Substitutions in a nanobody designed against a DUF6292 protein

The target is a DUF6292 domain-containing protein from Pseudonocardiaceae.

Target sequence: MLLSGPDRLTTESVHEDPLLLRRALAGYVRAVADAVGVSEEGTSCEVADTVTAYVALSRRSPRFPGRDLMLLWSSRQGWTLSVETAPAEQPLLVSRLGGDAVPEPALVGRFVTQVVSAPDGGAWTPQPVRPARDHRDLRSRLERCVRPVVKQF

Starting nanobody, numbered sequentially along the chain: QVQLVESGGGLVQAGGSLRLSCTASGYINSNYAMAWYRQAPGKERELVAAIAGDGYTNYADSVKGRFTISRDNTKNTVSLQMDSLKPEDTAVYYCNAGYVSRTDFDFYDFWGQGTQVTVSS

A model of the two together, with the target as the first chain:
Amino acid sequence: MLLSGPDRLTTESVHEDPLLLRRALAGYVRAVADAVGVSEEGTSCEVADTVTAYVALSRRSPRFPGRDLMLLWSSRQGWTLSVETAPAEQPLLVSRLGGDAVPEPALVGRFVTQVVSAPDGGAWTPQPVRPARDHRDLRSRLERCVRPVVKQF
Amino acid sequence: QVQLVESGGGLVQAGGSLRLSCTASGYINSNYAMAWYRQAPGKERELVAAIAGDGYTNYADSVKGRFTISRDNTKNTVSLQMDSLKPEDTAVYYCNAGYVSRTDFDFYDFWGQGTQVTVSS
Repeated sequence: MLLSGPDRLTTESVHEDPLLLRRALAGYVRAVADAVGVSEEGTSCEVADTVTAYVALSRRSPRFPGRDLMLLWSSRQGWTLSVETAPAEQPLLVSRLGGDAVPEPALVGRFVTQVVSAPDGGAWTPQPVRPARDHRDLRSRLERCVRPVVKQF
Repeated sequence: QVQLVESGGGLVQAGGSLRLSCTASGYINSNYAMAWYRQAPGKERELVAAIAGDGYTNYADSVKGRFTISRDNTKNTVSLQMDSLKPEDTAVYYCNAGYVSRTDFDFYDFWGQGTQVTVSS
């Protein structure tokens, strides 16, 4: 029987501080909100058993009259564009971005614009998602995308 | 839990037409998005067309005007009408269904086993 003591617990599973991850996520989501023209008040994020974020879009599309659009994000699946529904109902999925789970904020902005503005939903063809391997990798990707925003002068 | 079964593939000459069909068995509702993907030998799988539960459609640029996706929620089916077929449309076509969970915002999806479409010149 191998010793599985402190080295297993201290180096891999608890090395990433949830507060550092939440700060990185909040900065990234703010950069995405800027890219889609939404104030910080229209955003939220959560770091718990899951790592998620939400951006309430300030714009509507003729395709979805009278309905609010939202961006939903999870660390495992990246961004999706959905239509808000009643709390007991699943969101109505419009499109998913695909590719890197933590894409550049400008790419998210282009995704929303193309899907929302085009009569046929645009030419957005998502690739399979590339999720982060763990929370350390996730924080690194988030910080890389928001370094100029985090260092705002 | 959800199983997707494709049909309608086959061999067709360029300029011809095919209609693919996919039936979902098991639990599914109108908030699922359904889609067709394709994968040619040596290439990555790519989206061809998608249809939301409300009927909104989305197409790859390479198939716009030639392909039409439709769904019948009462039969839990999605279809892909493929017209003006070209040799470059040759691929295995996969049916896909998925949804976003309000609880964790994850996208959960299910895939069929695929059906071969071969377009001869």

All structures and binding outcomes described here come from computation, and none is measured.

The first variant, p.Arg102Lys in the nanobody's CDR3, has lower predicted affinity than the starting design, which remains the reference. Arg102 hydrogen-bonds to target Thr85 and to the loop backbone at Thr85, Ala86, Pro87 and Glu89, while resting against Pro87 and Pro91. The lysine variant cannot be placed reliably on the target. Lysine keeps the charge, so the loss probably reflects the broad spread of hydrogen-bond donors in arginine's guanidinium group.

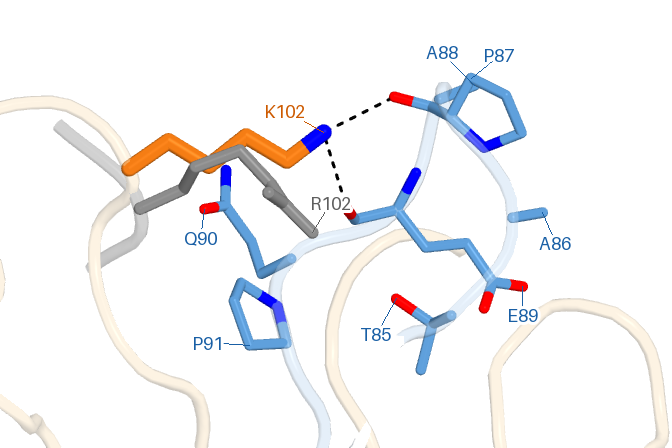
The p.Arg102Lys site, with the old side chain in gray, the new one in orange and target residues Thr85 through Pro91 in blue. Only one of the repeated predictions is pictured each time, with dashes for its possible hydrogen bonds; a bond that most other predictions lack is treated as absent in the text.

With p.Ala52Leu in CDR2, predicted binding is greatly improved, and this variant becomes the reference. Alanine has no lasting target contact, whereas leucine just reaches target Arg63, Leu93 and Val94. The nanobody also shifts: its framework Tyr37 and Arg45 meet target Pro128, its Asp54 forms a salt bridge with target Arg63, and its Arg102 loses hydrogen bonds to target Thr85 and Ala86. The gain may owe more to this repositioning than to leucine's own light contacts.

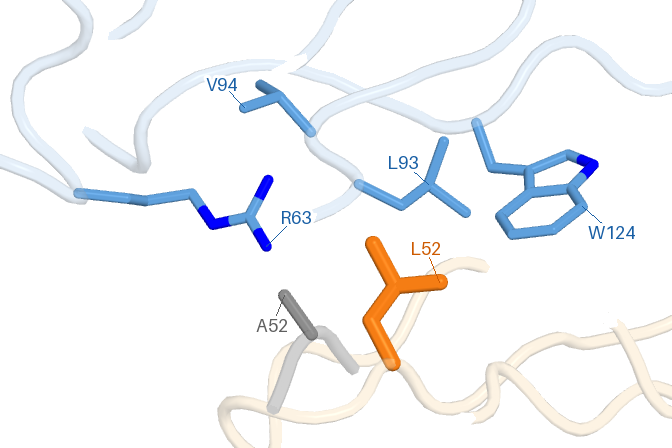
The p.Ala52Leu site with target Arg63, Leu93, Val94 and Trp124.

The CDR3 substitution p.Tyr108Asp brings a large predicted loss and is dropped. Tyrosine only grazes target Arg76, while aspartate forms a salt bridge with it. Nanobody Asp109 also pairs with target Arg96 and nanobody Phe105 reaches target Tyr54, although nanobody Tyr56 leaves target Ala123. These contacts do not explain the loss. One possibility is a cost of adding charge to an already acidic loop.

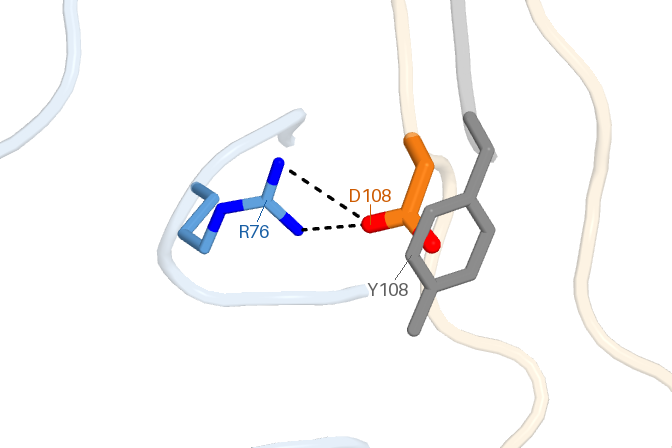
The p.Tyr108Asp site beside target Arg76.

In CDR1, p.Tyr32Ser leaves predicted binding essentially unchanged, and the reference keeps tyrosine. Neither side chain engages the target consistently. Elsewhere, nanobody Asn31 gains contact with target Leu92, while nanobody Tyr56 loses target Gly122 and Ala123 and nanobody Val100 loses target Leu93. The ring at position 32 appears to contribute little.

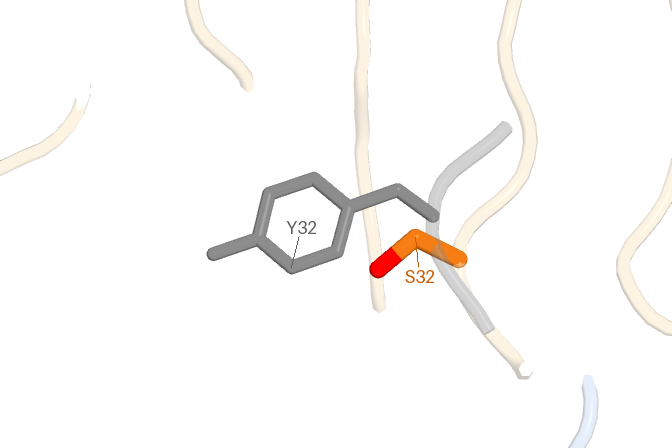
The p.Tyr32Ser site, with no target residue near enough to be drawn.

The CDR2 variant p.Asp54Glu is expected to hurt binding and is not kept. Aspartate pairs with target Arg63 and lies against Phe64. The longer glutamate still meets Phe64, adds target Leu92 and moves its salt bridge to target Arg67. The nanobody moves too, gaining some contacts but losing others, including those of its Tyr37 and Arg45 with target Pro128. The same charge on a longer side chain seems to favor a poorer overall fit.

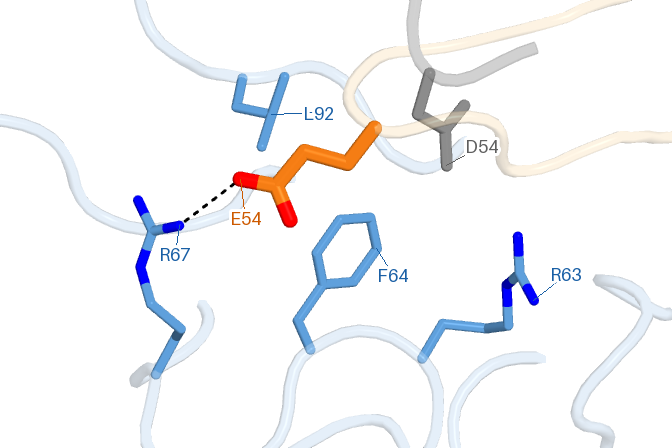
The p.Asp54Glu site with target Arg63, Phe64, Arg67 and Leu92.

For p.Asp109Glu in CDR3, predicted affinity is about the same, so aspartate stays. In the reference, Asp109 makes only marginal contact with target Gln77, whereas glutamate forms a salt bridge with target Arg96. That pairing may do little more than repay the cost of shedding water and immobilizing a flexible side chain.

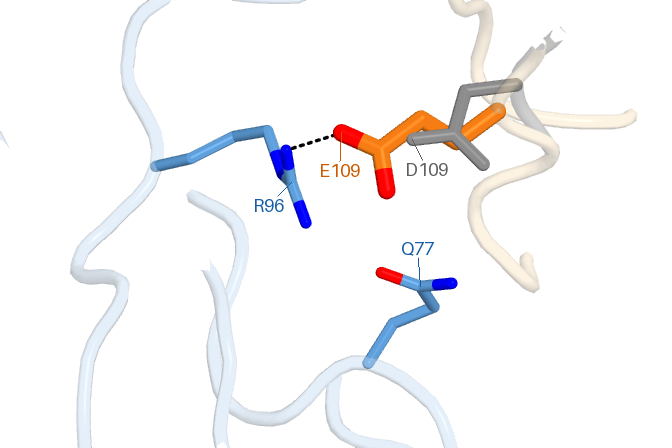
The p.Asp109Glu site with target Gln77 and Arg96.

Also in CDR3, p.Phe107Glu is predicted to be very harmful and is discarded. Phe107 lies against target Gln77 and Arg96, and its backbone hydrogen-bonds to target Arg76. No dependable arrangement of the complex emerges with glutamate. Despite the nearby arginines, this part of the target's sheet seems to prefer a broad aromatic surface to a negative charge.

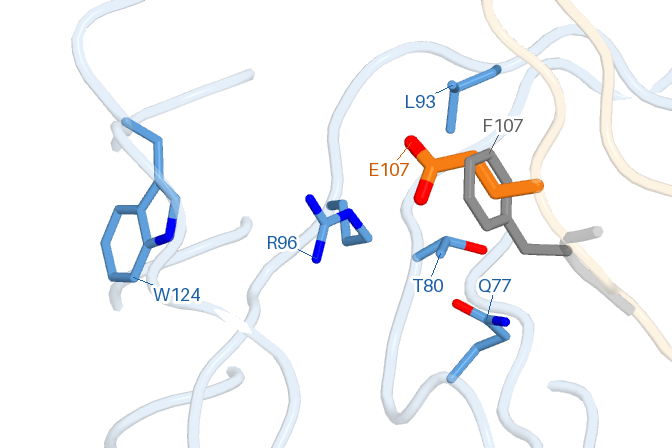
The p.Phe107Glu site with target Gln77, Thr80, Leu93, Arg96 and Trp124.

The variant p.Ala33Arg/p.Asn58Gln/p.Thr103Asp, with a substitution in each CDR, gives a predicted gain and becomes the reference. Where Ala33 only brushes target Leu93, arginine rests against it and hydrogen-bonds to the backbone of target Val94. Asn58 contacts target Ala123 and the Trp124 backbone, while glutamine instead hydrogen-bonds to target Ser95 and the Val94 backbone. Position 103 has no persistent contact in either form.

The nanobody settles differently, with its Leu52 against target Phe64 and Val94 and its Asn31 bonded to the backbone of target Gln90. It gives up the framework contacts with target Pro128 and the salt bridge from its Asp54 to target Arg63. The new hydrogen bonds to the target strand plausibly help, but this variant alone cannot divide the credit among the substitutions.

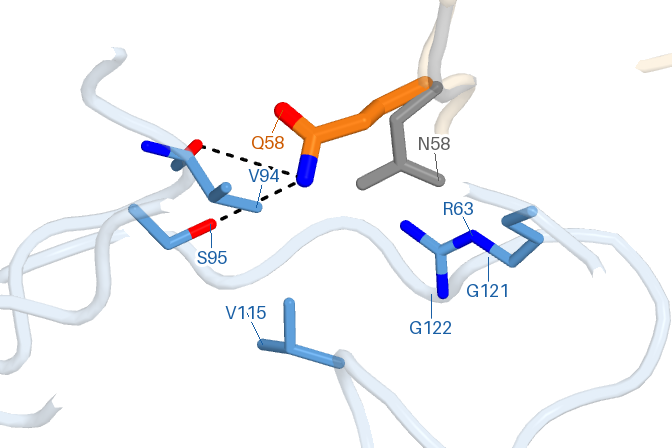
The p.Asn58Gln site, with the old binder laid onto the new pose, among target Arg63, Val94, Ser95, Val115, Gly121 and Gly122.

Predicted affinity is higher with p.Leu52Ile in CDR2, which is carried into the reference. Leucine contacts target Phe64, Leu92, Leu93 and Val94, and isoleucine keeps only Leu92 and Val94. The contacts alone do not account for the gain. Isoleucine branches closer to the backbone and may sit against this hydrophobic strand with less strain.

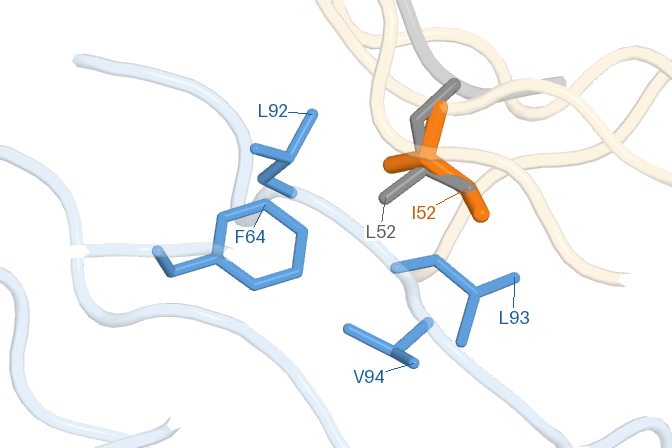
The p.Leu52Ile site with target Phe64, Leu92, Leu93 and Val94.

With p.Gln58Asn, which restores the starting residue at this CDR2 position, predicted binding is reduced, and glutamine stays. Gln58 hydrogen-bonds to target Ser95 and to the backbone of Val94 and Gly122. Asparagine, one methylene shorter, loses these bonds and only skims target Arg63 and Gly121. Both carry an amide, so reach is the likely difference. This also suggests that glutamine contributes to the earlier combined gain.

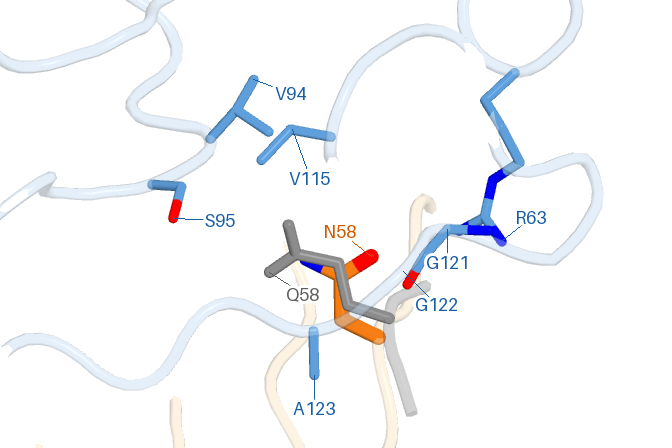
The p.Gln58Asn site with target Arg63, Val94, Ser95, Val115 and Gly121 through Ala123.

The CDR3 variant p.Tyr108Leu is predicted to be harmless but no improvement, and the reference stands. Neither residue holds a target contact in this pose, though nanobody Asp104 gains one with target Thr50. Since the ring is dispensable here, the earlier loss with aspartate more likely stems from introducing a small charged residue, although the reference has changed in between.

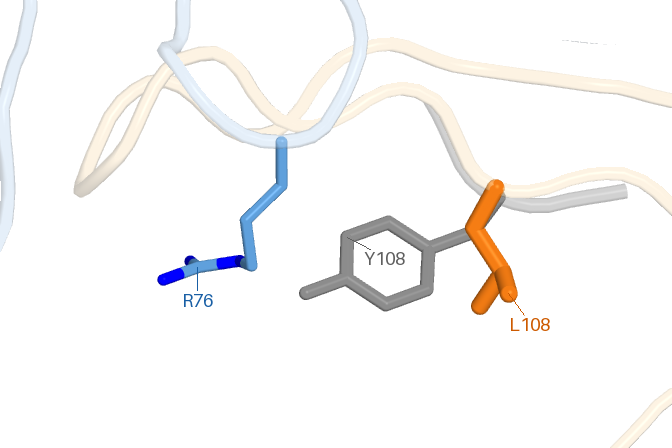
The p.Tyr108Leu site with target Arg76.

In CDR2, p.Tyr56Asp makes no clear difference to predicted binding and is not adopted. Both residues lie against target Arg63 and Phe64, and aspartate adds a salt bridge to Arg63. Nanobody Ile52 gains contact with target Phe64, but the backbone of nanobody Thr57 loses its hydrogen bond to target Arg63. These changes may roughly cancel.

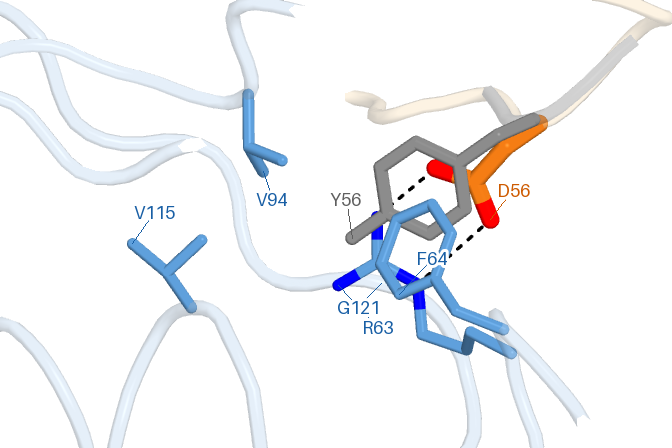
The p.Tyr56Asp site with target Arg63, Phe64, Val94, Val115 and Gly121.

The variant p.Ile52Gln/p.Gln58Arg/p.Gly98Tyr, spanning CDR2 and CDR3, has much lower predicted affinity and is set aside. In the reference, Ile52 meets target Leu92 and Val94, Gln58 bonds to target Val94, Ser95 and Gly122, and Gly98 lies just within reach of target Leu93. The variant's placement is too uncertain to assign contacts. Polarity at 52, altered hydrogen bonding at 58 or crowding at 98 could each be responsible, and none can be singled out.

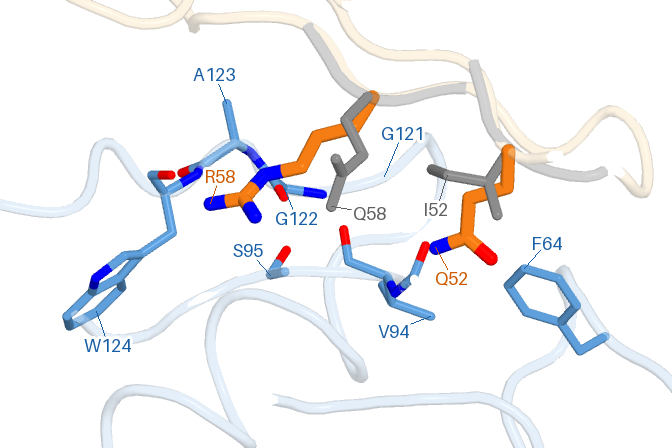
The p.Ile52Gln/p.Gln58Arg sites, with the variant laid onto the earlier design's pose, among target Phe64, Leu93 through Ser95 and Gly121 through Trp124.

Predicted binding is about level with the reference for p.Phe105Ile in CDR3, and phenylalanine is retained. Its ring covers target Thr52, Ala53, Leu72 and Trp73, while isoleucine reaches only Thr52 and Leu72. Nearby, nanobody Phe107 trades its backbone hydrogen bond to target Gln77 for a packing contact. A smaller hydrophobic side chain apparently suffices on this patch.

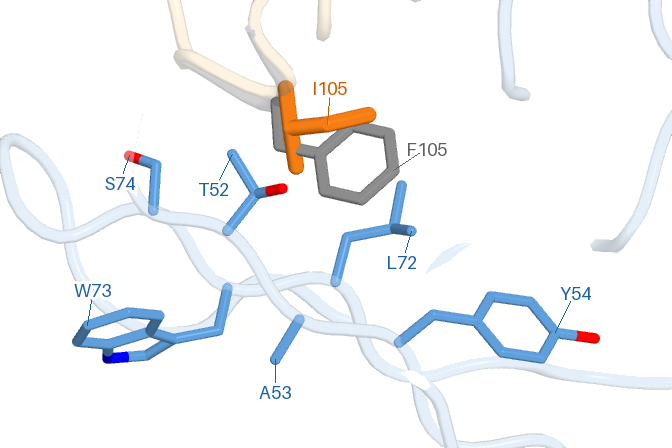
The p.Phe105Ile site with target Thr52 through Tyr54 and Leu72 through Ser74.

The CDR2 substitution p.Gly53Ser is expected neither to help nor to hurt, so glycine remains. Both residues make only glancing contact with target Leu92. There seems to be room for a small side chain, but the hydroxyl finds no partner on the target.

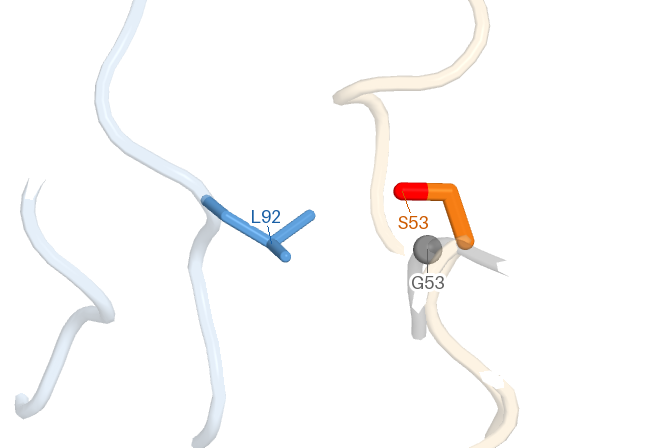
The p.Gly53Ser site beside target Leu92.

The best design overall is p.Ala33Arg/p.Ala52Ile/p.Asn58Gln/p.Thr103Asp relative to the start. Its predicted binding is greatly improved over the starting nanobody, and its interface is modelled with confidence.

Final sequence: QVQLVESGGGLVQAGGSLRLSCTASGYINSNYRMAWYRQAPGKERELVAAIIGDGYTQYADSVKGRFTISRDNTKNTVSLQMDSLKPEDTAVYYCNAGYVSRDDFDFYDFWGQGTQVTVSS

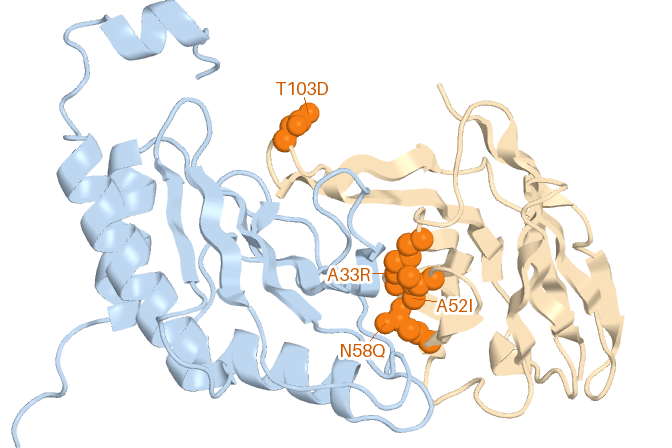
The whole final complex, with the target in pale blue, the nanobody in pale orange and side chains that differ from the start as orange spheres.

The predictions favor a binder that engages the target strand from Leu92 to Arg96 through both packing and hydrogen bonds. Nanobody position 52 does best with a branched hydrophobic residue, preferably isoleucine, against target Leu92 and Val94. Position 58 favors glutamine, long enough to reach target Ser95 and the Val94 backbone. Nanobody Arg33 bonds to the same strand, although its separate contribution, like that of Asp103, is untested.

In CDR3, the predictions favor arginine at 102 for the target loop around Pro87, phenylalanine at 107 against target Leu93 and Arg96, and a hydrophobic residue at 105, where phenylalanine and isoleucine both serve. Nanobody Val100 and Asp106 add contacts with target Leu93 and Arg76, respectively, but are never varied. Positions 32, 53, 56 and 109 tolerate the substitutions tried. The changes to avoid are lysine at 102, glutamate at 54 or 107, aspartate at 108, asparagine at 58 and the combination p.Ile52Gln/p.Gln58Arg/p.Gly98Tyr. The target's arginines offer salt bridges, but no single substitution to an acidic residue yields a predicted gain, so shape and hydrogen-bond reach appear to be better guides than charge alone.